The target is an EthD domain-containing protein from bacteria.

Target sequence: MINVSILYPYSATARFDFDYYLQQHMPLASKLLAPALLDMRVEKGISGSQPGSSPNFTALCQLQFESVESFLAAFMPIAGQLQGDIANFTDITPQIQFSEILLG

Starting nanobody, numbered sequentially along the chain: QVQLVESGGGLVQPGGSLRLSCVASGFTIISYDMNWFRQAPGKEREFVAGVTGGGSYTYYADSVKGRFTVSRDDAKNTVYLQMNSLKPEDTGVYYCKRYEFFSDDELWGQGTQVTVSS

Predicted complex (target, then binder):
């Protein structure tokens, strides 16, 4: 079991349209990555470690797959559709990380 | 000038084998995912196989899994597709594509024709 993290770094000047992201982009991602996609979680940043500080990430997306290979095989055929949609909700360049799920 | 050039296509009988090469110039492939797509006459391009930057993972369309093997030789700046047990439905133009997450750049090769015919 692996997690694919899509991380949107915080910037005071960056745009992130959460309504579009949740109502358009994430349903599209769920449809296009099925049936390989096992779970999906989206988080909105509140703050860093000090209360009132800016978050390190404006948004975090967590996608669960059986393996890195299962993600890549599902994603690469439709990568253009999902990546082409990013400009519709953000000007942030996301970061991606693959992680093994050890607990949870 | 960045480009990808595929070679190794040809005419082969069902059950036969071919090895495709994709040579990159103007950039180094080491940090990029490299993919193979194919296009049959009258159809859209479809994903075939890919290999991650650094080579840790290979991934395949279900239709070719077990028959095709993708590999890379970063020292030669080249990606390979070994195609075994070829079927007529594997006929098409095979394209090499560079992929980088969250990049708008699309870099495709010109393609190499593979024809599987009895």
């Amino acid at each position: 079991m692996i997690n694919v993290s899509i991380l949107y770094p915080y910037s005071a000047t960056a745009r992130f349209d959460f309504d579009y992201y949740l109502q358009q982009h994430m349903p599209l991602a769920s449809k296009l990555l099925a049936p390989a996609l096992l779970d999906m979680r989206v988080e909105k940043g509140i703050s860093g470690s000090q209360p009132g500080s800016s978050p390190n990430f404006t948004a975090l997306c967590q996608l669960q797959f059986e393996s890195v290979e299962s993600f890549l095989a599902a994603f690469m055929p439709i990568a253009g559709q999902l990546q082409g949609d990013i400009a519709n909700f953000t000007d942030i360049t996301p970061q991606i990380q693959f992680s093994e799920i050890l607990l949870g | 000038q960045v480009q990808l050039v595929e070679s190794g296509g040809g005419l082969v009988q069902p059950g036969g084998s071919l090895r495709l090469s994709c040579v990159a110039s103007g950039f180094t492939i080491i940090s990029y995912d490299m993919n193979w797509f194919r296009q049959a006459p009258g159809k859209e391009r479809e994903f075939v196989a890919g290999v991650t930057g650094g080579g840790s993972y290979t991934y395949y369309a279900d239709s070719v899994k077990g028959r095709f093997t993708v590999s890379r030789d970063d020292a030669k700046n080249t990606v390979y597709l070994q195609m075994n047990s070829l079927k007529p439905e594997d006929t098409g133009v095979y394209y090499c594509k560079r992929y980088e997450f969250f990049s708008d750049d699309e870099l495709w090769g010109q393609g190499t024709q593979v024809t599987v015919s009895s």

All structures and binding effects described here were predicted by computer, and none was measured.

## Round 1: Y57->F

The first substitution was Y57->F, in the binder's CDR2, and predicted affinity improved. Either ring lay against the target's V68 and E69, while the binder's N35 picked up a contact with target M76. Dropping the hydroxyl may suit the nonpolar V68, though the contacts offer no clear explanation. F57 was carried forward.

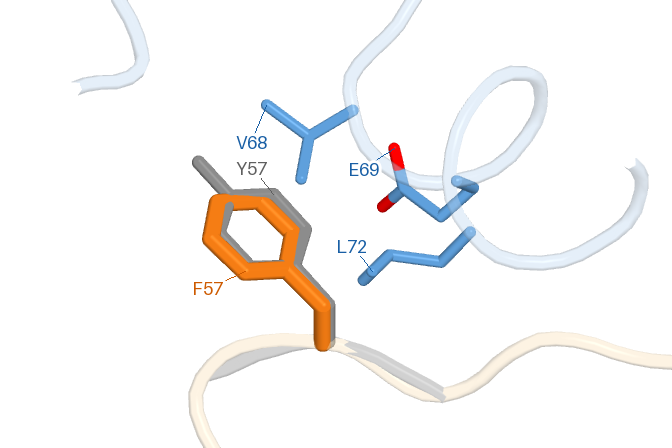
Y57->F beside target V68, E69 and L72, with the old side chain in gray, the new one in orange and target residues in blue. Dashes in these pictures mark polar contacts in a single prediction; the discussion ignores those that don't recur across predictions.

## Round 2: F101->H/F102->H

After F101->H/F102->H in CDR3, predicted affinity was far lower. F101 had nestled among the target's F71, F75, I96 and F98, while F102 had met target I6, I86, P94, Q95 and I96 and hydrogen bonded to Q83 through its backbone. The variant could not be placed reliably on the target, probably because histidine is too polar for this greasy surface.

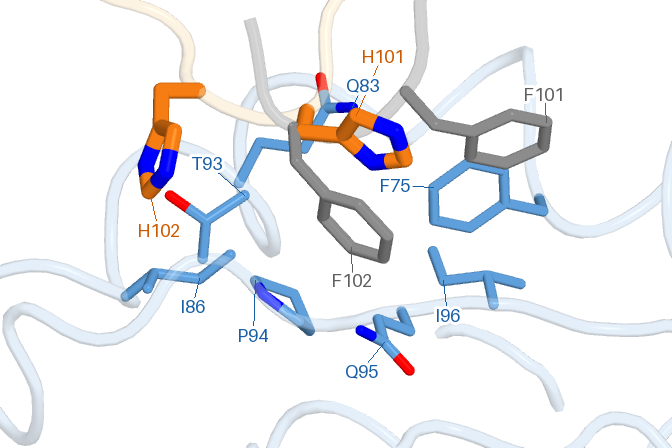
F101->H/F102->H with target residues including F75, Q83, I86 and I96.

## Round 3: Y99->F

With Y99->F in CDR3, the modelled interface was plausibly more stable. The tyrosine's hydrogen bond to target Q83 disappeared, but the ring still rested against F75, M76, A79 and Q83. This helical patch seems to reward nonpolar contact more than that bond. F99 was kept.

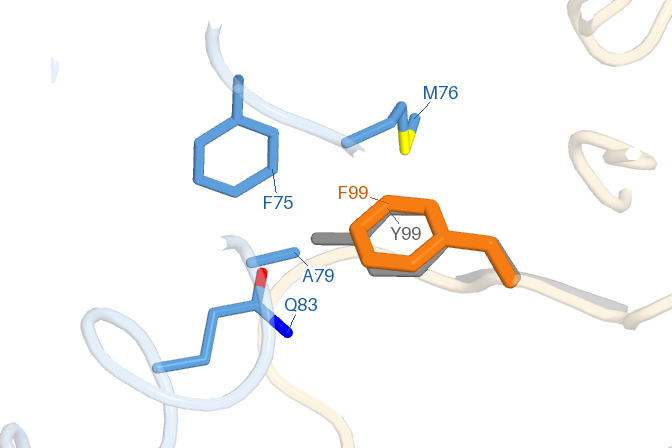
Y99->F beside target F75, M76, A79 and Q83.

## Round 4: T52->R/S103->D

T52->R/S103->D produced much weaker predicted binding. In CDR2, arginine pressed against target L72, which threonine had only grazed. In CDR3, aspartate lost serine's faint contact with target Q83. The binder's Y59 also let go of target E69, and its F102 of I6 and Q95, so either new charge may have unsettled the wider interface.

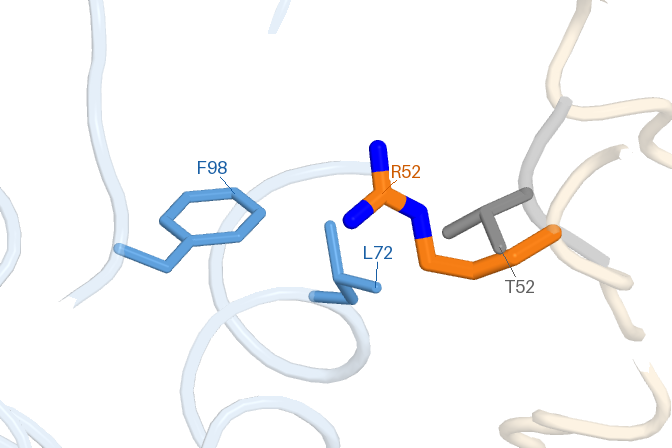
T52->R beside target L72 and F98.

## Round 5: T58->L/Y59->R

Between the best design so far and the T58->L/Y59->R variant, the former was predicted to bind far better. In CDR2, T58 had merely brushed target E69, but Y59 had stretched across E69, L72, A73 and M76. No dependable binding position emerged for the variant. Trading that broad ring for a flexible, charged chain is the likelier cause, though the pair was not separated.

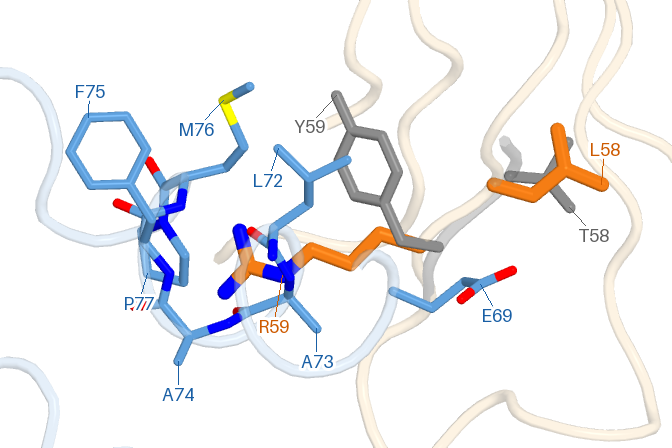
T58->L/Y59->R laid onto the earlier design's pose, near target E69, L72, A73 and M76.

## Round 6: D105->E

D105->E was predicted to leave the nanobody about as able to bind as before. Neither acid made lasting contact with the target from this CDR3 position, so the extra length presumably had little to act on. D105 stayed.

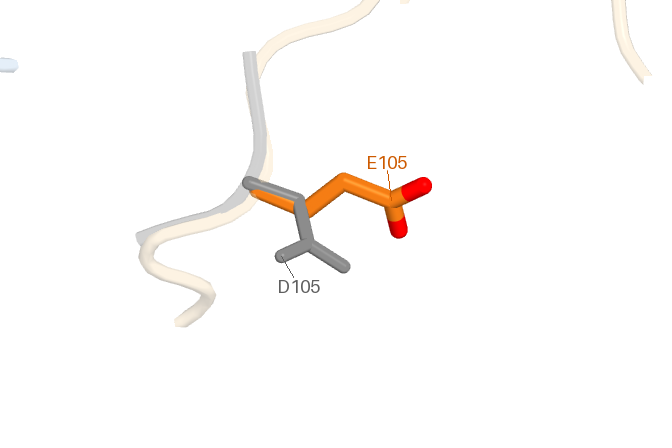
D105->E, with no target residue near enough to be drawn.

## Round 7: E100->V

Next came E100->V in CDR3, and computed affinity was essentially maintained. Glutamate and valine both just skimmed target Q83, which may be why such different side chains fared alike. The substitution was not kept.

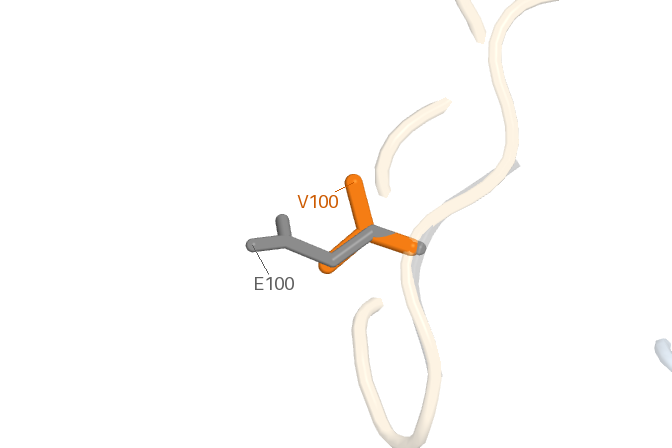
E100->V, with no target residue within drawing range.

## Round 8: N35->F/F101->L

After N35->F/F101->L, expected affinity was much lower. N35, in CDR1, had touched target M76, and the binder's F101 had sat among target F71, F75, I96 and F98. The variant's placement was too uncertain to read new contacts. Added bulk at 35, the missing ring at 101, or both could be responsible.

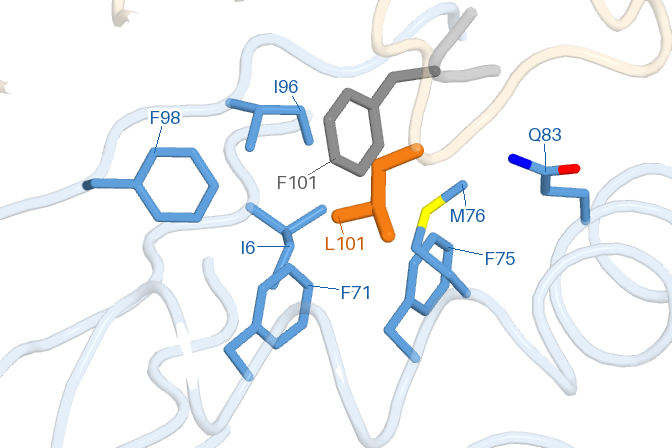
F101->L with target residues including F71, F75, I96 and F98.

## Round 9: F57->Y/T58->K

The modelled interface after F57->Y/T58->K was plausibly about as stable as before. Tyrosine kept the contacts with target V68 and E69, and lysine, like threonine, hardly reached E69. Given round 1, restoring the hydroxyl might have carried a cost. A positive charge near E69 could have offset it, but the contacts do not show that. Neither substitution was kept.

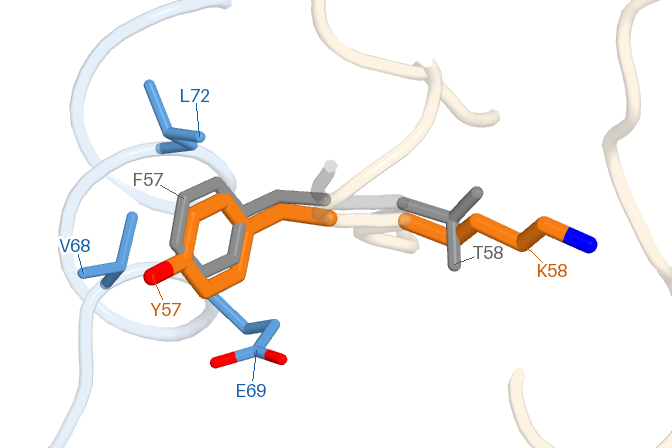
F57->Y/T58->K beside target V68, E69 and L72.

## Round 10: T52->K

T52->K on its own produced far weaker predicted binding. Lysine leaned on target L72, as did the binder's F57, and the binder's K65 formed a salt bridge with target E69, while Y59 lost target A73. Those contacts do not explain so large a drop. Together with round 4, the result suggests that a long, positive side chain is costly beside the nonpolar L72.

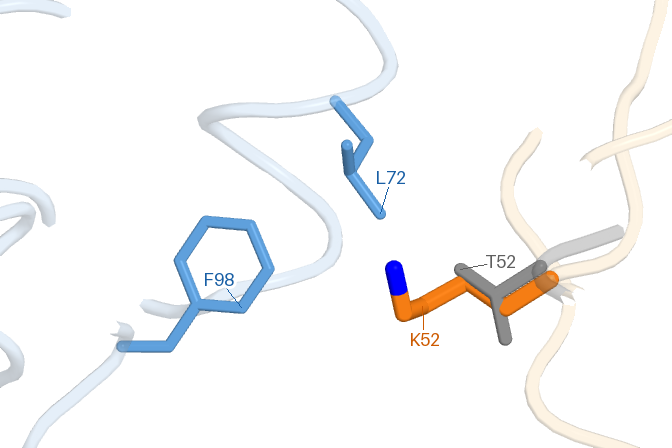
T52->K beside target L72 and F98.

## Round 11: Y59->K/F99->R

Of the best design so far and the Y59->K/F99->R variant, the predictions strongly favored the existing design. The two rings had covered the target's helical face from E69 to Q83, both touching M76. With charged chains in their place, no convincing complex was found, probably because that face needs nonpolar partners.

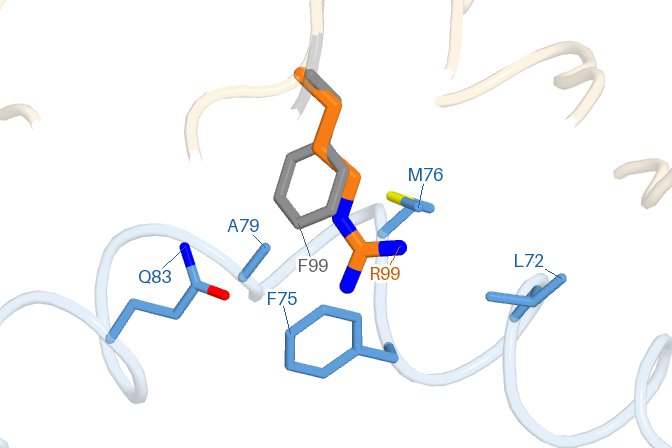
F99->R laid onto the earlier design's pose, near target F75, M76, A79 and Q83.

## Round 12: F101->L

F101->L alone was predicted to leave the nanobody much less able to bind. Leucine held on to target I96 but lost F71, F75 and F98. The binder's F102 gained target T93 while losing I6 and its backbone hydrogen bond to Q83, and N35 parted from target M76. Being hydrophobic was apparently not enough at 101, where the target's aromatic cluster seems to favor a large, flat ring.

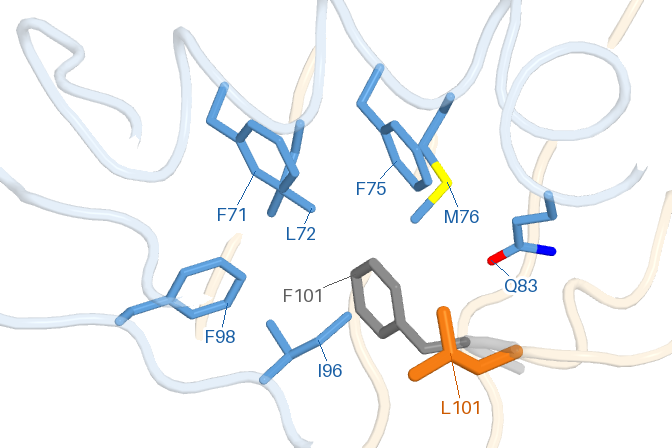
F101->L among target F71, F75, I96 and F98.

## Round 13: Y59->F/F101->L

This round combined Y59->F/F101->L, and predicted affinity worsened sharply. F59 preserved the tyrosine's contacts. Leucine now reached target F71, F75 and F98 but missed I96, and the binder's F57, F99 and F102 lost target V68, Q83 and Q95, respectively. Round 12 suggests that F101->L could account for the drop: in neither model did leucine span the whole site.

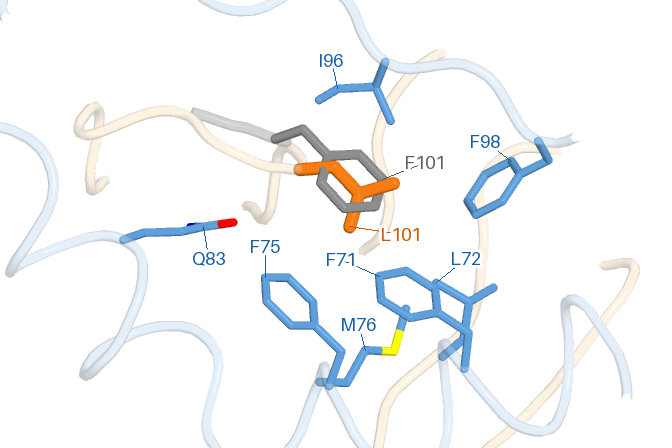
F101->L with target F71, F75, I96, F98 and their neighbors.

## Round 14: D33->Y/T52->S

After D33->Y/T52->S, predicted affinity was higher. In CDR1, aspartate had touched only target M76, whereas tyrosine covered L72 as well. Serine gave up threonine's glancing contact with L72, and the binder's F57 now reached that residue. A ring probably suits these nonpolar side chains better than a carboxylate, and the smaller serine may have made room. Neither substitution was tested alone, and both were carried forward.

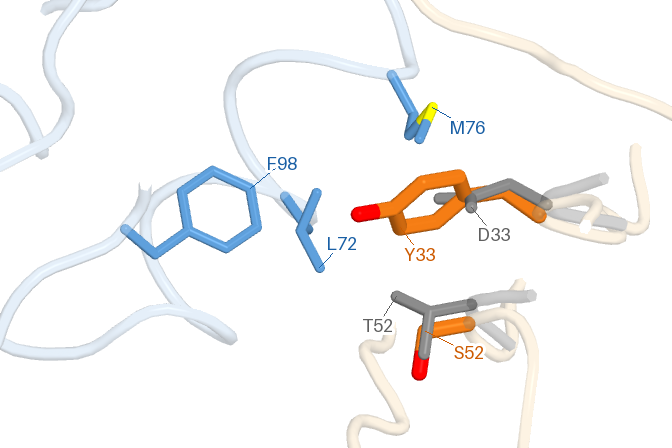
D33->Y/T52->S beside target L72, M76 and F98.

## Round 15: F99->M

With F99->M, the modelled interface was plausibly far less stable. Methionine retained target M76 but lost F75, A79 and Q83. Although the binder's F101 gained M76, its F102 lost target Q95 and the backbone hydrogen bond to Q83. A slim, flexible chain seems unable to replace the ring's broad surface.

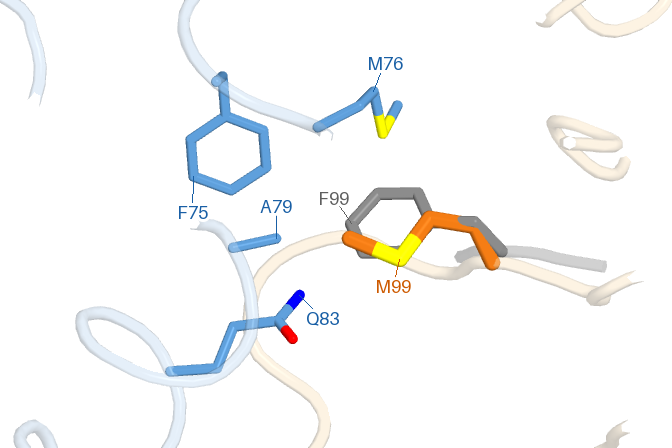
F99->M beside target F75, M76, A79 and Q83.

## Round 16: Y33->R

Y33->R produced much weaker computed binding. Where tyrosine had sat firmly on target L72 and M76, arginine only brushed those residues and F98, and the binder's F57 slipped off L72. Like the original aspartate, a charged side chain looks poorly matched to this nonpolar patch.

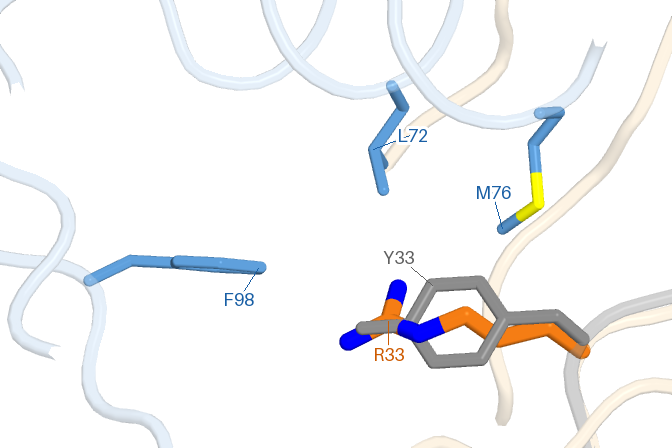
Y33->R beside target L72, M76 and F98.

## Round 17: F99->K/F101->I

Set against the F99->K/F101->I variant, the best design so far was by far the better predicted binder. Lysine kept target M76 but lost F75 and A79, while isoleucine touched F75 and M76 but lost F71, I96 and F98. Both hydrogen bonded to target Q83, isoleucine through its backbone, while the binder's F102 lost its own bond there and its contact with I86. The new polar contacts apparently could not make up for the missing rings.

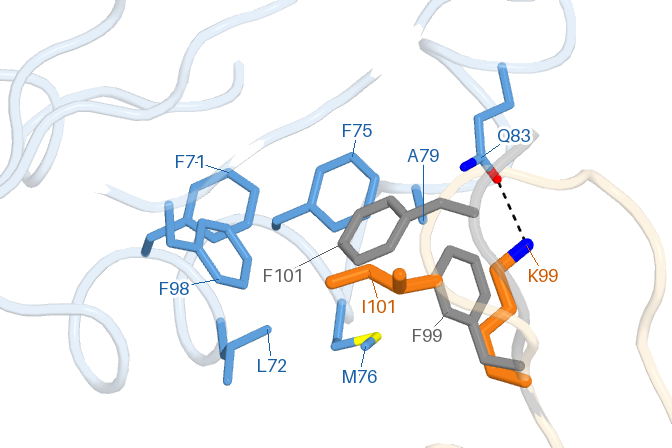
F99->K/F101->I with target residues including F71, F75, M76 and Q83.

## Round 18: S56->R/F57->Y

S56->R/F57->Y in CDR2 was expected to leave the nanobody about equally able to bind. Serine had lightly touched target E69, and arginine found no stable partner. Tyrosine matched phenylalanine's contacts with target V68, E69 and L72, suggesting that either ring can serve here. Neither substitution was kept.

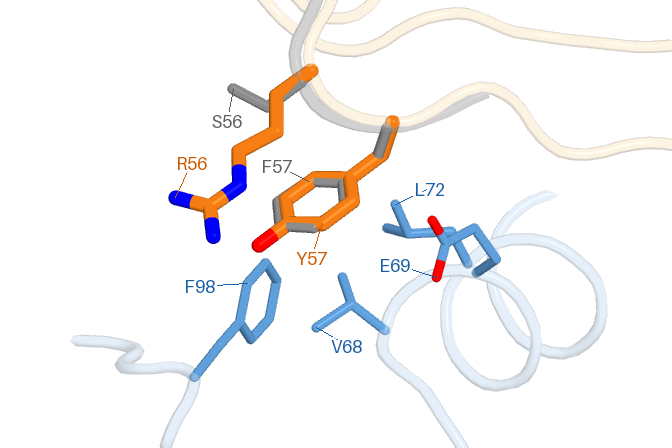
S56->R/F57->Y beside target V68, E69, L72 and F98.

## The final design

The best design overall came from round 14 and carried D33->Y/T52->S/Y57->F/Y99->F. It was predicted to bind far better than the starting nanobody, with a confidently modelled interface.

Final sequence: QVQLVESGGGLVQPGGSLRLSCVASGFTIISYYMNWFRQAPGKEREFVAGVSGGGSFTYYADSVKGRFTVSRDDAKNTVYLQMNSLKPEDTGVYYCKRFEFFSDDELWGQGTQVTVSS

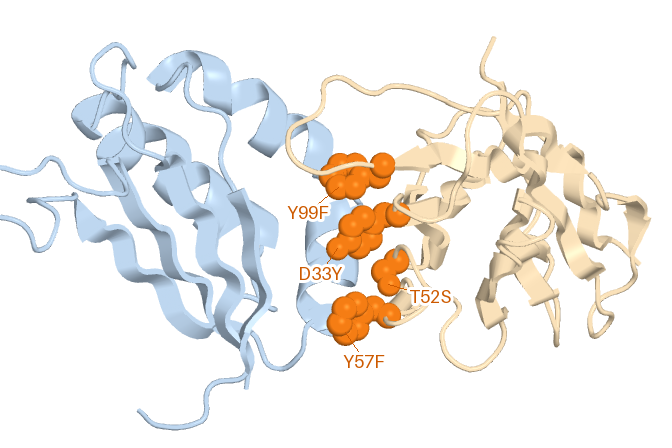
The whole final complex, with the target in pale blue, the binder in pale orange and side chains that differ from the start as orange spheres.

## What this target wants

The predictions favor aromatic rings over the target's largely nonpolar surface. In CDR3, the binder's F99 lay along target F75, M76, A79 and Q83, and F101 bridged the helical F71 and F75 and the strand residues I96 and F98. F102 covered target I86 and P94 to I96, with a backbone hydrogen bond to Q83. The binder's Y33, F57 and Y59 surrounded target L72, while its N35 and framework F47 joined Y33 and Y59 around target M76.

The predictions also favor a small residue at binder position 52. They argue against long positive chains at 33, 52, 59 and 99 and against histidines at 101 and 102, though some of these were tried only in pairs. Even nonpolar replacements, methionine at 99 or leucine at 101, fell far short of phenylalanine. Substitutions at the peripheral positions 56, 58, 100 and 105 could be tolerated, but brought no predicted gain.